User: The target is a lipoyl-binding domain-containing protein from Bacteroidota: MKYDILVTEQGEYKTTFSRKYLIRKNYAPLNIKNVISAIPGTIIKLNIALKDEVAEGDVLLELDAMKMHNKILAPMSGIIKSIHVTEGVRVPKNFLMVEFE

The starting antibody Fv, with heavy (HC) and light (LC) chains each numbered sequentially, is: VH: QVQLKQSGAELVRPGASVKLSCKASGYTFTDDDINWLKKRPGQGLEWIARITPETDRIYYNENFKDKATLTAEKSSSNVYMQLSSLTSEDSAVYFCARVRYDEDDGWISRMDVWGTGTTVTVSS VL: DIVMTQSQKFMSTSGGDRVSITCKTSQNVYNLVAWFQQKPGQSPKLLIYSASKRHTGVSDRFTGSGSGTEFIFTISYAQSEDLADYFCHQDFKFPLTFGAGTKLELK

Co-folded model of the target and the binder:
């Protein structure tokens, strides 16, 4: 489930329900529930399943981006709500990979 | 000019092992990945594994995880593939191929340079 | 595993005609399909990547199209040097997979 803030209908967010605008203005805790790829790469290991309880800093998955270190850590403690990747798939930059409840 | 030079043909007995080599030249070895592929007559190509020389990370096709072992030697720009417990099903041409990622978009990749292939024949 | 299906094993051309080869995938691979040419005794040669992008030095007679689960490779004016095996390849999900190939024969 996408947690776009539909409060974008407030006057300040006139052009689009742009995630970029909301992230830039409100990189507050709501965005922390969405684990987004910072770079393109391949998912080579997935350390979580749906409904897993994880602690902040746990390794959620490994993303192989060639010359980059690629362990993706839990940004918060919580329960895994959704997983949009599987092992061996390629992801582009800014792809929603994991959501927390 | 980018080249992948593969080792020469191998004639081996069942049950033996063989180690194939793939030497890269003409580019920075650690910039790009290497795939290994198998081709048997009348069949399509099979992907065996990919190695990232920069990190030594390897992803194996599950069907080959007990057959193939990849290593990289940065000092010589070589990738090696050892095939173990050979059977007649392992008789094939084996290719190495460079995986080049787009500089601006790692979503886009291509196997743009291939080795000439190494023929392995497992005698009966 | 993602299955890459090329329904035509063989195609014949008398030269100068348009040849199209279809590749269907069992899952969405977005645009991450490549097309290769392989002549007997040679290594595969990359022609098309990302469904429709032509690799450097490849003749503009070769084109690719499609996305998702259906992809088409076209030779706009087949020539004798185009006699080869042609196969599609997906680079979306491990294990990487290939079509079984289509052999283009002249005459």
């Amino acid at each position: 489930m996408k947690y776009d803030i539909l409060v974008t209908e407030q006057g300040e967010y006139k052009t689009t329900f742009s995630r970029k605008y909301l992230i830039r203005k409100n990189y507050a805790p709501l965005n922390i529930k969405n684990v987004i790829s910072a770079i393109p790469g391949t998912i080579i290991k997935l350390n979580i399943a749906l409904k897993d309880e994880v602690a902040e800093g746990d390794v959620l998955l490994e993303l192989d981006a060639m010359k980059m270190h690629n362990k993706i850590l839990a940004p918060m403690s919580g329960i895994i709500k959704s997983i949009h990747v599987t092992e061996g798939v390629r992801v582009p930059k800014n792809f929603l990979m994991v959501e927390f409840e | 000019q980018v080249q992948l030079k593969q080792s020469g043909a191998e004639l081996v007995r069942p049950g033996a092992s063989v180690k194939l080599s793939c030497k890269a030249s003409g580019y920075t070895f650690t910039d790009d990945d290497i795939n290994w592929l198998k081709k048997r007559p009348g069949q399509g190509l099979e992907w065996i594994a990919r190695i990232t020389p920069e990190t030594d990370r390897i992803y194996y096709n599950e069907n080959f995880k007990d057959k193939a072992t990849l290593t990289a030697e940065k000092s010589s720009s070589n990738v090696y593939m050892q095939l173990s417990s050979l059977t007649s099903e392992d008789s094939a041409v084996y290719f190495c191929a460079r995986v080049r990622y787009d500089e601006d978009d790692g979503w886009i990749s291509r196997m743009d340079v291939w080795g000439t292939g190494t023929t392995v024949t497992v005698s009966s | 595993d993602i299955v890459m299906t090329q329904s035509q094993k063989f195609m014949s051309t008398s030269g100068g005609d348009r040849v199209s080869i279809t590749c269907k995938t069992s899952q969405n691979v977005y645009n991450l399909v490549a097309w290769f040419q392989q002549k007997p005794g040679q290594s595969p040669k990359l022609l098309i990547y990302s469904a429709s992008k032509r690799h450097t030095g490849v003749s503009d007679r070769f084109t690719g199209s499609g996305s998702g689960t259906e992809f088409i490779f076209t030779i706009s004016y087949a020539q004798s040097e185009d006699l080869a095996d042609y196969f599609c390849h997906q680079d979306f999900k491990f294990p990487l997979t290939f079509g079984a190939g289509t052999k283009l024969e002249l005459k």

All structures and binding effects here are computed predictions, not observations.

The first mutant is HC R57Y/LC K53N. HC Arg57 lies against target Ile44 and Asp64, while LC Lys53 has no steady contact. How would this change the interaction?

Model: It is predicted to strengthen it, so both changes are kept. HC Tyr57 still rests on target Ile44 and trades Asp64 for His69. HC Trp107 gains target Pro40, while HC Glu54 and Tyr101 ease away from target Lys67 and Met66. An aromatic ring may suit the Ile44 and His69 surface, though neither change is tested alone.

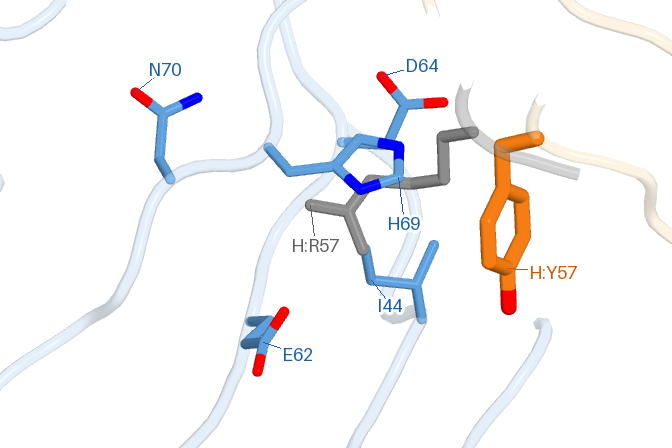
HC R57Y near target Ile44, Asp64 and His69, with the old side chain gray, the new one orange and target residues blue. The close-ups each come from a single predicted structure, whose polar contacts are dashed; the description keeps to bonds found in a majority of the models.

User: LC Asp91 forms a salt bridge and a backbone hydrogen bond with target Arg90. LC Phe94 touches target Thr42 and Gly88, bonding backbone to backbone with the latter. Would binding be better or worse after LC D91Y/F94M?

Model: Far worse, by prediction. No reliable pose emerges, so the new contacts are unknown. Removing the negative charge beside target Arg90 is a plausible cause, but losing the ring at LC 94 may also matter.

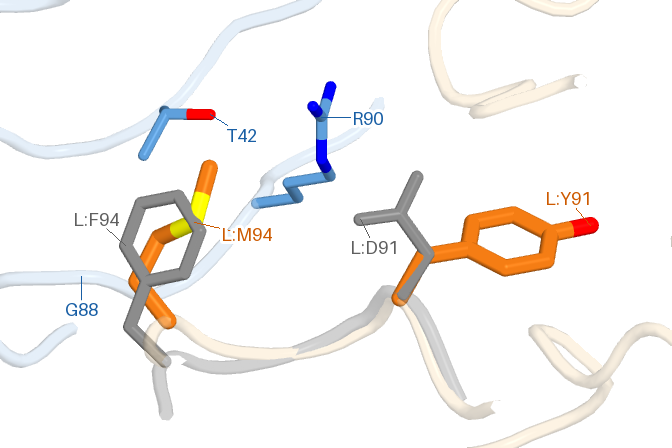
LC D91Y/F94M with target Thr42, Gly88 and Arg90.

User: HC Asp33 has no consistent target contact. Following HC D33P, how does the mutant compare with the best design so far?

Model: It is expected to bind better, and the change is carried forward. HC Pro33 makes no steady contact either, but nearby HC Asp31 now packs against target Lys67. Proline restricts the backbone, so it may hold this loop in a useful shape.

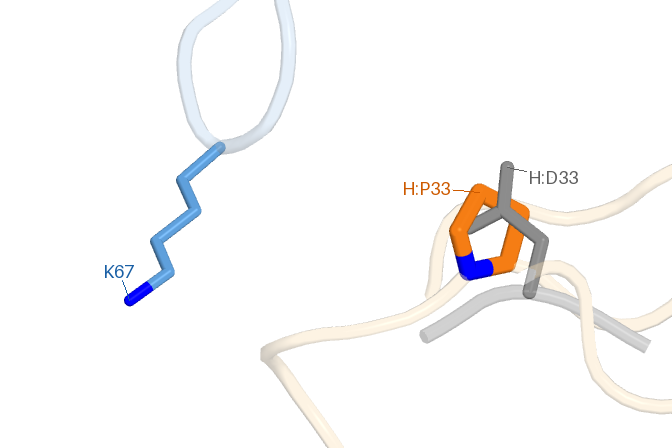
HC D33P with target Lys67.

User: LC Leu32 rests against target Arg90. What happens to predicted affinity with LC L32Y?

Model: Predicted affinity falls sharply, and the antibody can no longer be placed with confidence. Tyrosine probably fits poorly in a space beside the arginine that suits leucine's shape.

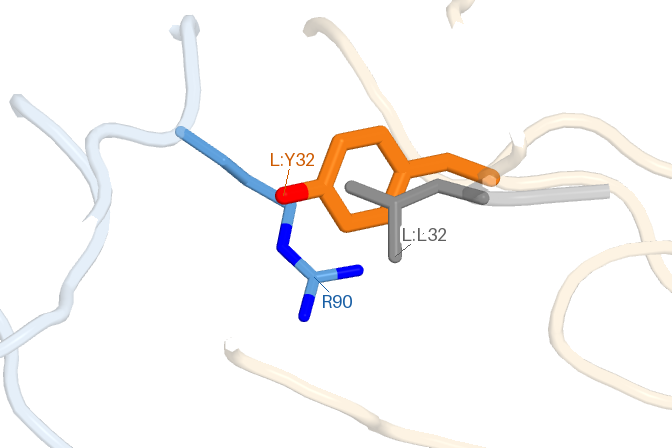
LC L32Y beside target Arg90.

User: HC Tyr101 grazes target Met66 and Arg90. HC Trp107 covers target Arg90, Val91 and Pro92, with a backbone hydrogen bond to Arg90. How would HC Y101L/W107D change the interaction?

Model: It is predicted to weaken it greatly. The pose shifts, bringing HC Leu101 and Pro33 against target Met66. HC Asp107 keeps the backbone bond and touches target Pro40 and Pro92, but no longer covers Arg90 or Val91, and HC Gly106 loses its bond to that arginine. A small, charged residue probably cannot replace tryptophan's broad surface, although Y101L may share the blame.

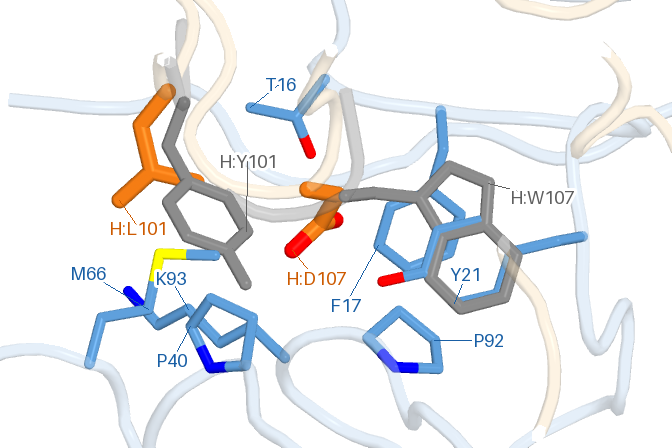
HC Y101L/W107D near target Pro40, Met66 and Pro92, with the earlier binder overlaid on the new pose.

User: HC Asp31 touches target Lys67, and the HC Gly106 backbone bonds to target Arg90. Would binding be better or worse after HC D31Q/G106V?

Model: Worse, according to the prediction. Both contacts survive, and HC Val106 adds packing against target Pro40 and Met66, so the contacts don't explain the decline. Losing a negative charge near the lysine, or glycine's backbone freedom, could be responsible.

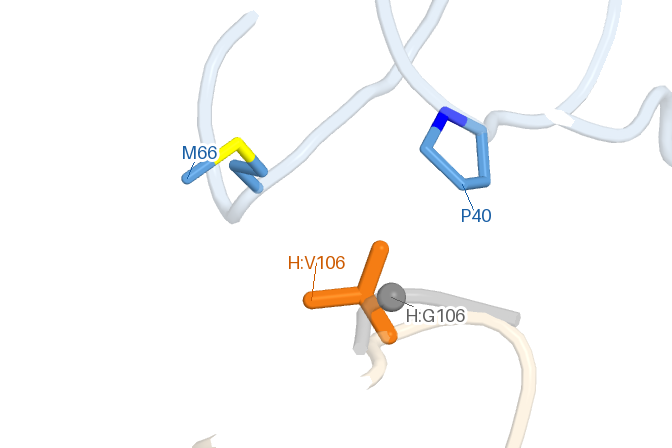
HC G106V with target Pro40 and Met66.

User: HC Tyr57 sits on target Ile44 and His69. LC Phe92 lies against target Val89 and Arg90, pairing with the arginine's backbone. Following HC Y57K/LC F92L, how does binding compare with the best design so far?

Model: It is predicted to be much worse, with no dependable pose to inspect. Both changes remove aromatic rings from the interface, which may cost close packing, but their effects cannot be separated.

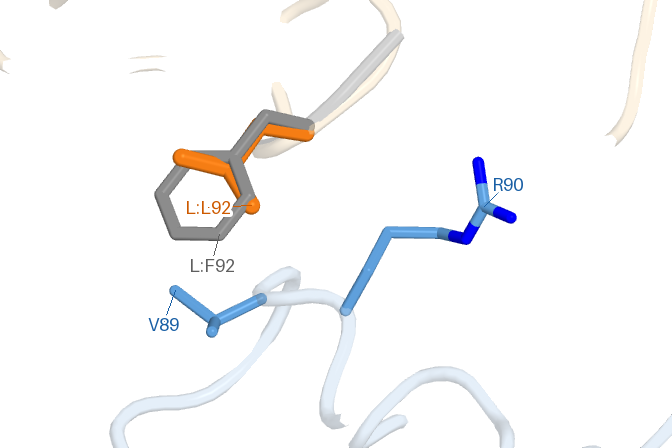
LC F92L near target Val89 and Arg90, with the mutant overlaid on the earlier design's pose.

User: LC Leu32 flanks target Arg90, while LC Asp91 holds it by charge and a backbone bond. What does LC L32I/D91N do to predicted affinity?

Model: Predicted affinity falls. Both new residues only skim the arginine, and HC Asp31 loses its packing against target Lys67. A salt bridge appears between HC Arg50 and target Asp64, but apparently cannot make up for the looser hold on Arg90, whose charge neutral asparagine cannot balance.

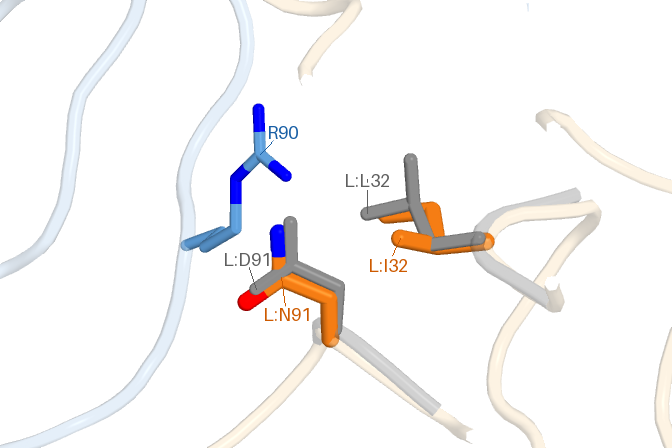
LC L32I/D91N at target Arg90, with the earlier binder overlaid on the new pose.

User: LC Asn28 has no regular target contact, and LC Lys93 touches target Val89. How would LC N28H/K93L change the interaction?

Model: It is predicted to strengthen it, making this the best design so far. LC His28 also lacks a steady contact, while LC Leu93 packs against target Gly88 as well as Val89. Leucine plausibly suits this nonpolar patch better than lysine, though an indirect contribution from N28H remains possible.

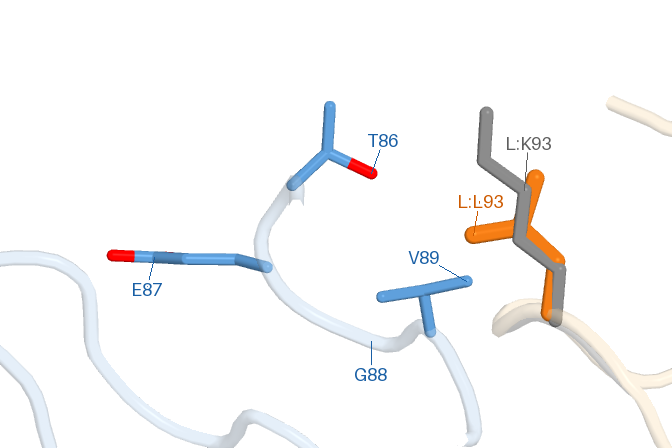
LC K93L with target Thr86, Glu87, Gly88 and Val89.

User: HC Thr30 makes no lasting contact, and HC Asp102 only brushes target Met66. Would binding be better or worse after HC T30S/D102K?

Model: Worse, as modelled. HC Ser30 and Lys102 are just as peripheral, so the contacts offer no explanation. The charge reversal might disturb the loop carrying HC Trp107.

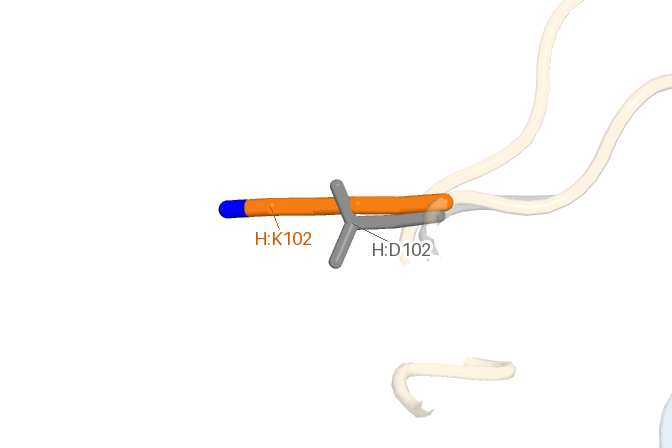
HC D102K, with no target residue near enough to draw.

User: HC Tyr101 now has no steady contact, and LC Leu32 still meets target Arg90. Following HC Y101W/LC L32M, how does the mutant compare with the best design so far?

Model: It is expected to bind far worse. HC Trp101 reaches target Met66, LC Met32 stays against target Arg90, and HC Glu54 meets target Lys67. However, HC Tyr57 loses a hydrogen bond to the target Ile44 backbone, and HC Trp107 leaves target Pro40. The new side chains may unsettle the surrounding fit.

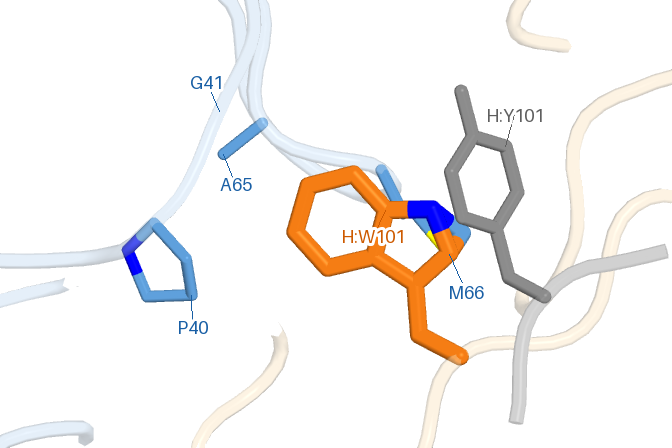
HC Y101W with target Pro40, Gly41, Ala65 and Met66.

User: Next is HC T55I/LC L32I. HC Thr55 scarcely reaches target His69, and LC Leu32 lies on target Arg90. How does predicted affinity respond?

Model: Predicted affinity drops steeply. HC Ile55 packs against target His69, which HC Tyr57 gives up. LC Ile32 keeps the arginine contact, and HC Thr52 gains a hydrogen bond to target Asp64. Displacing the tyrosine could be costly, as could isoleucine's different branching at LC 32.

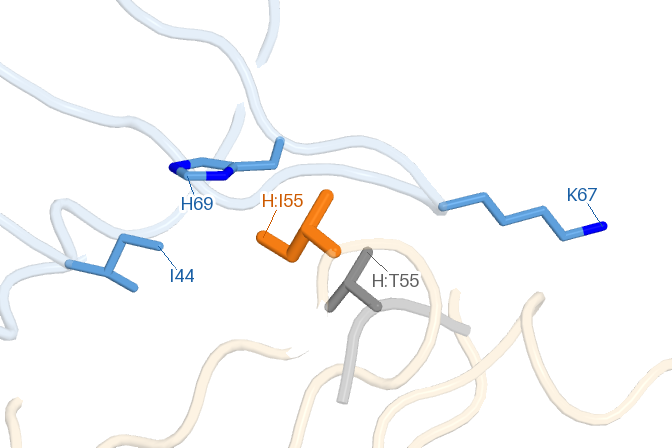
HC T55I with target Ile44, Lys67 and His69.

User: HC Asp31 now both packs and forms a salt bridge with target Lys67, while HC Tyr59 rests on target Ile44. How would HC D31H/Y59N change the interaction?

Model: It is predicted to weaken it. HC His31 touches the lysine without the salt bridge. HC Asn59 stays on target Ile44 and bonds to its backbone, HC Tyr57 reaches target Lys45, and HC Tyr101 bonds to target Thr42. These gains seem not to offset the lost charge pair, the lost ring, or both.

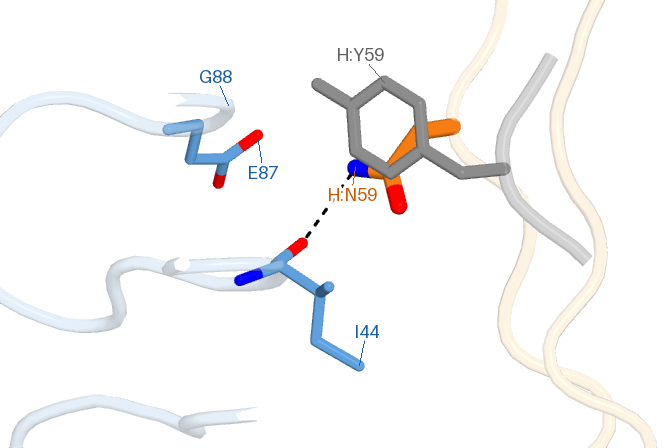
HC Y59N with target Ile44, Glu87 and Gly88.

User: HC Thr55 grazes target His69, and LC Phe94 contacts target Thr42 and Gly88. Would binding be better or worse after HC T55V/LC F94Y?

Model: Neither; predicted binding is similar, so the changes are not kept. HC Val55 settles against target His69, and LC Tyr94 preserves both the packing and the backbone bond to target Gly88. Tyrosine's ring probably does the same job as phenylalanine's.

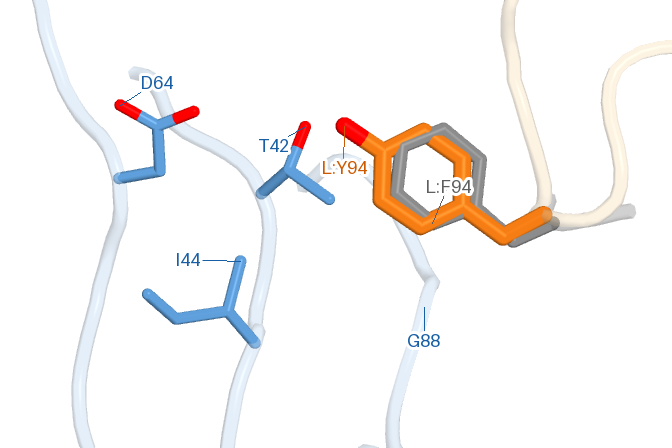
LC F94Y with target Thr42, Ile44, Asp64 and Gly88.

User: LC Leu32 supports target Arg90, and LC Leu93 covers target Gly88 and Val89. Following LC L32A/L93K, how does binding compare with the best design so far?

Model: It is predicted to be far worse. LC Ala32 hardly reaches the arginine, and LC Lys93 retains only target Val89. HC Tyr57 loses its bond to the target Ile44 backbone, though HC Tyr59 gains one to target Asp64. Both changes reduce nonpolar packing, which likely contributes.

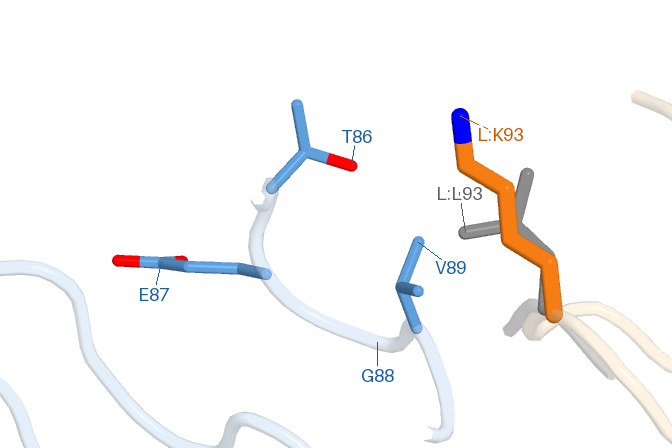
LC L93K with target Thr86, Glu87, Gly88 and Val89.

User: Which design is best overall?

Model: The one carrying HC D33P/R57Y and LC N28H/K53N/K93L. It is predicted to bind far better than the start, with moderate confidence in its interface. Its sequence is: VH: QVQLKQSGAELVRPGASVKLSCKASGYTFTDDPINWLKKRPGQGLEWIARITPETDYIYYNENFKDKATLTAEKSSSNVYMQLSSLTSEDSAVYFCARVRYDEDDGWISRMDVWGTGTTVTVSS VL: DIVMTQSQKFMSTSGGDRVSITCKTSQHVYNLVAWFQQKPGQSPKLLIYSASNRHTGVSDRFTGSGSGTEFIFTISYAQSEDLADYFCHQDFLFPLTFGAGTKLELK

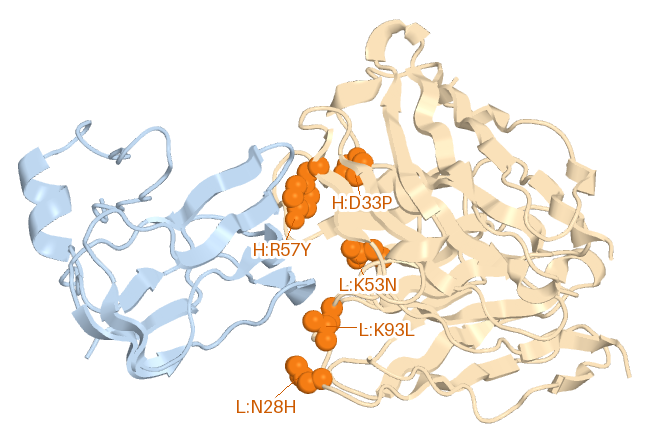
The final complex, with the target pale blue, the binder pale orange and side chains that differ from the start as orange spheres.

User: What does this target want from a binder?

Model: The predictions favor a snug enclosure for target Arg90: a negative charge at LC 91, leucine at LC 32, broad rings at HC 107 and LC 92, and hydrogen bonds from HC Gly106 and Ser109. Along target Gly88 and Val89, they favor leucine at LC 93 and phenylalanine or tyrosine at LC 94. Tyrosines at HC 57 and 59 cover target Ile44, and HC Asp31 pairs with target Lys67, perhaps helped by HC Pro33.

Most changes come in pairs, so individual roles are tentative. Still, the predictions argue against removing the acidic partners of target Arg90 and Lys67, trading interface rings for nonaromatic side chains, or replacing LC Leu32, where every mutant tried fares worse.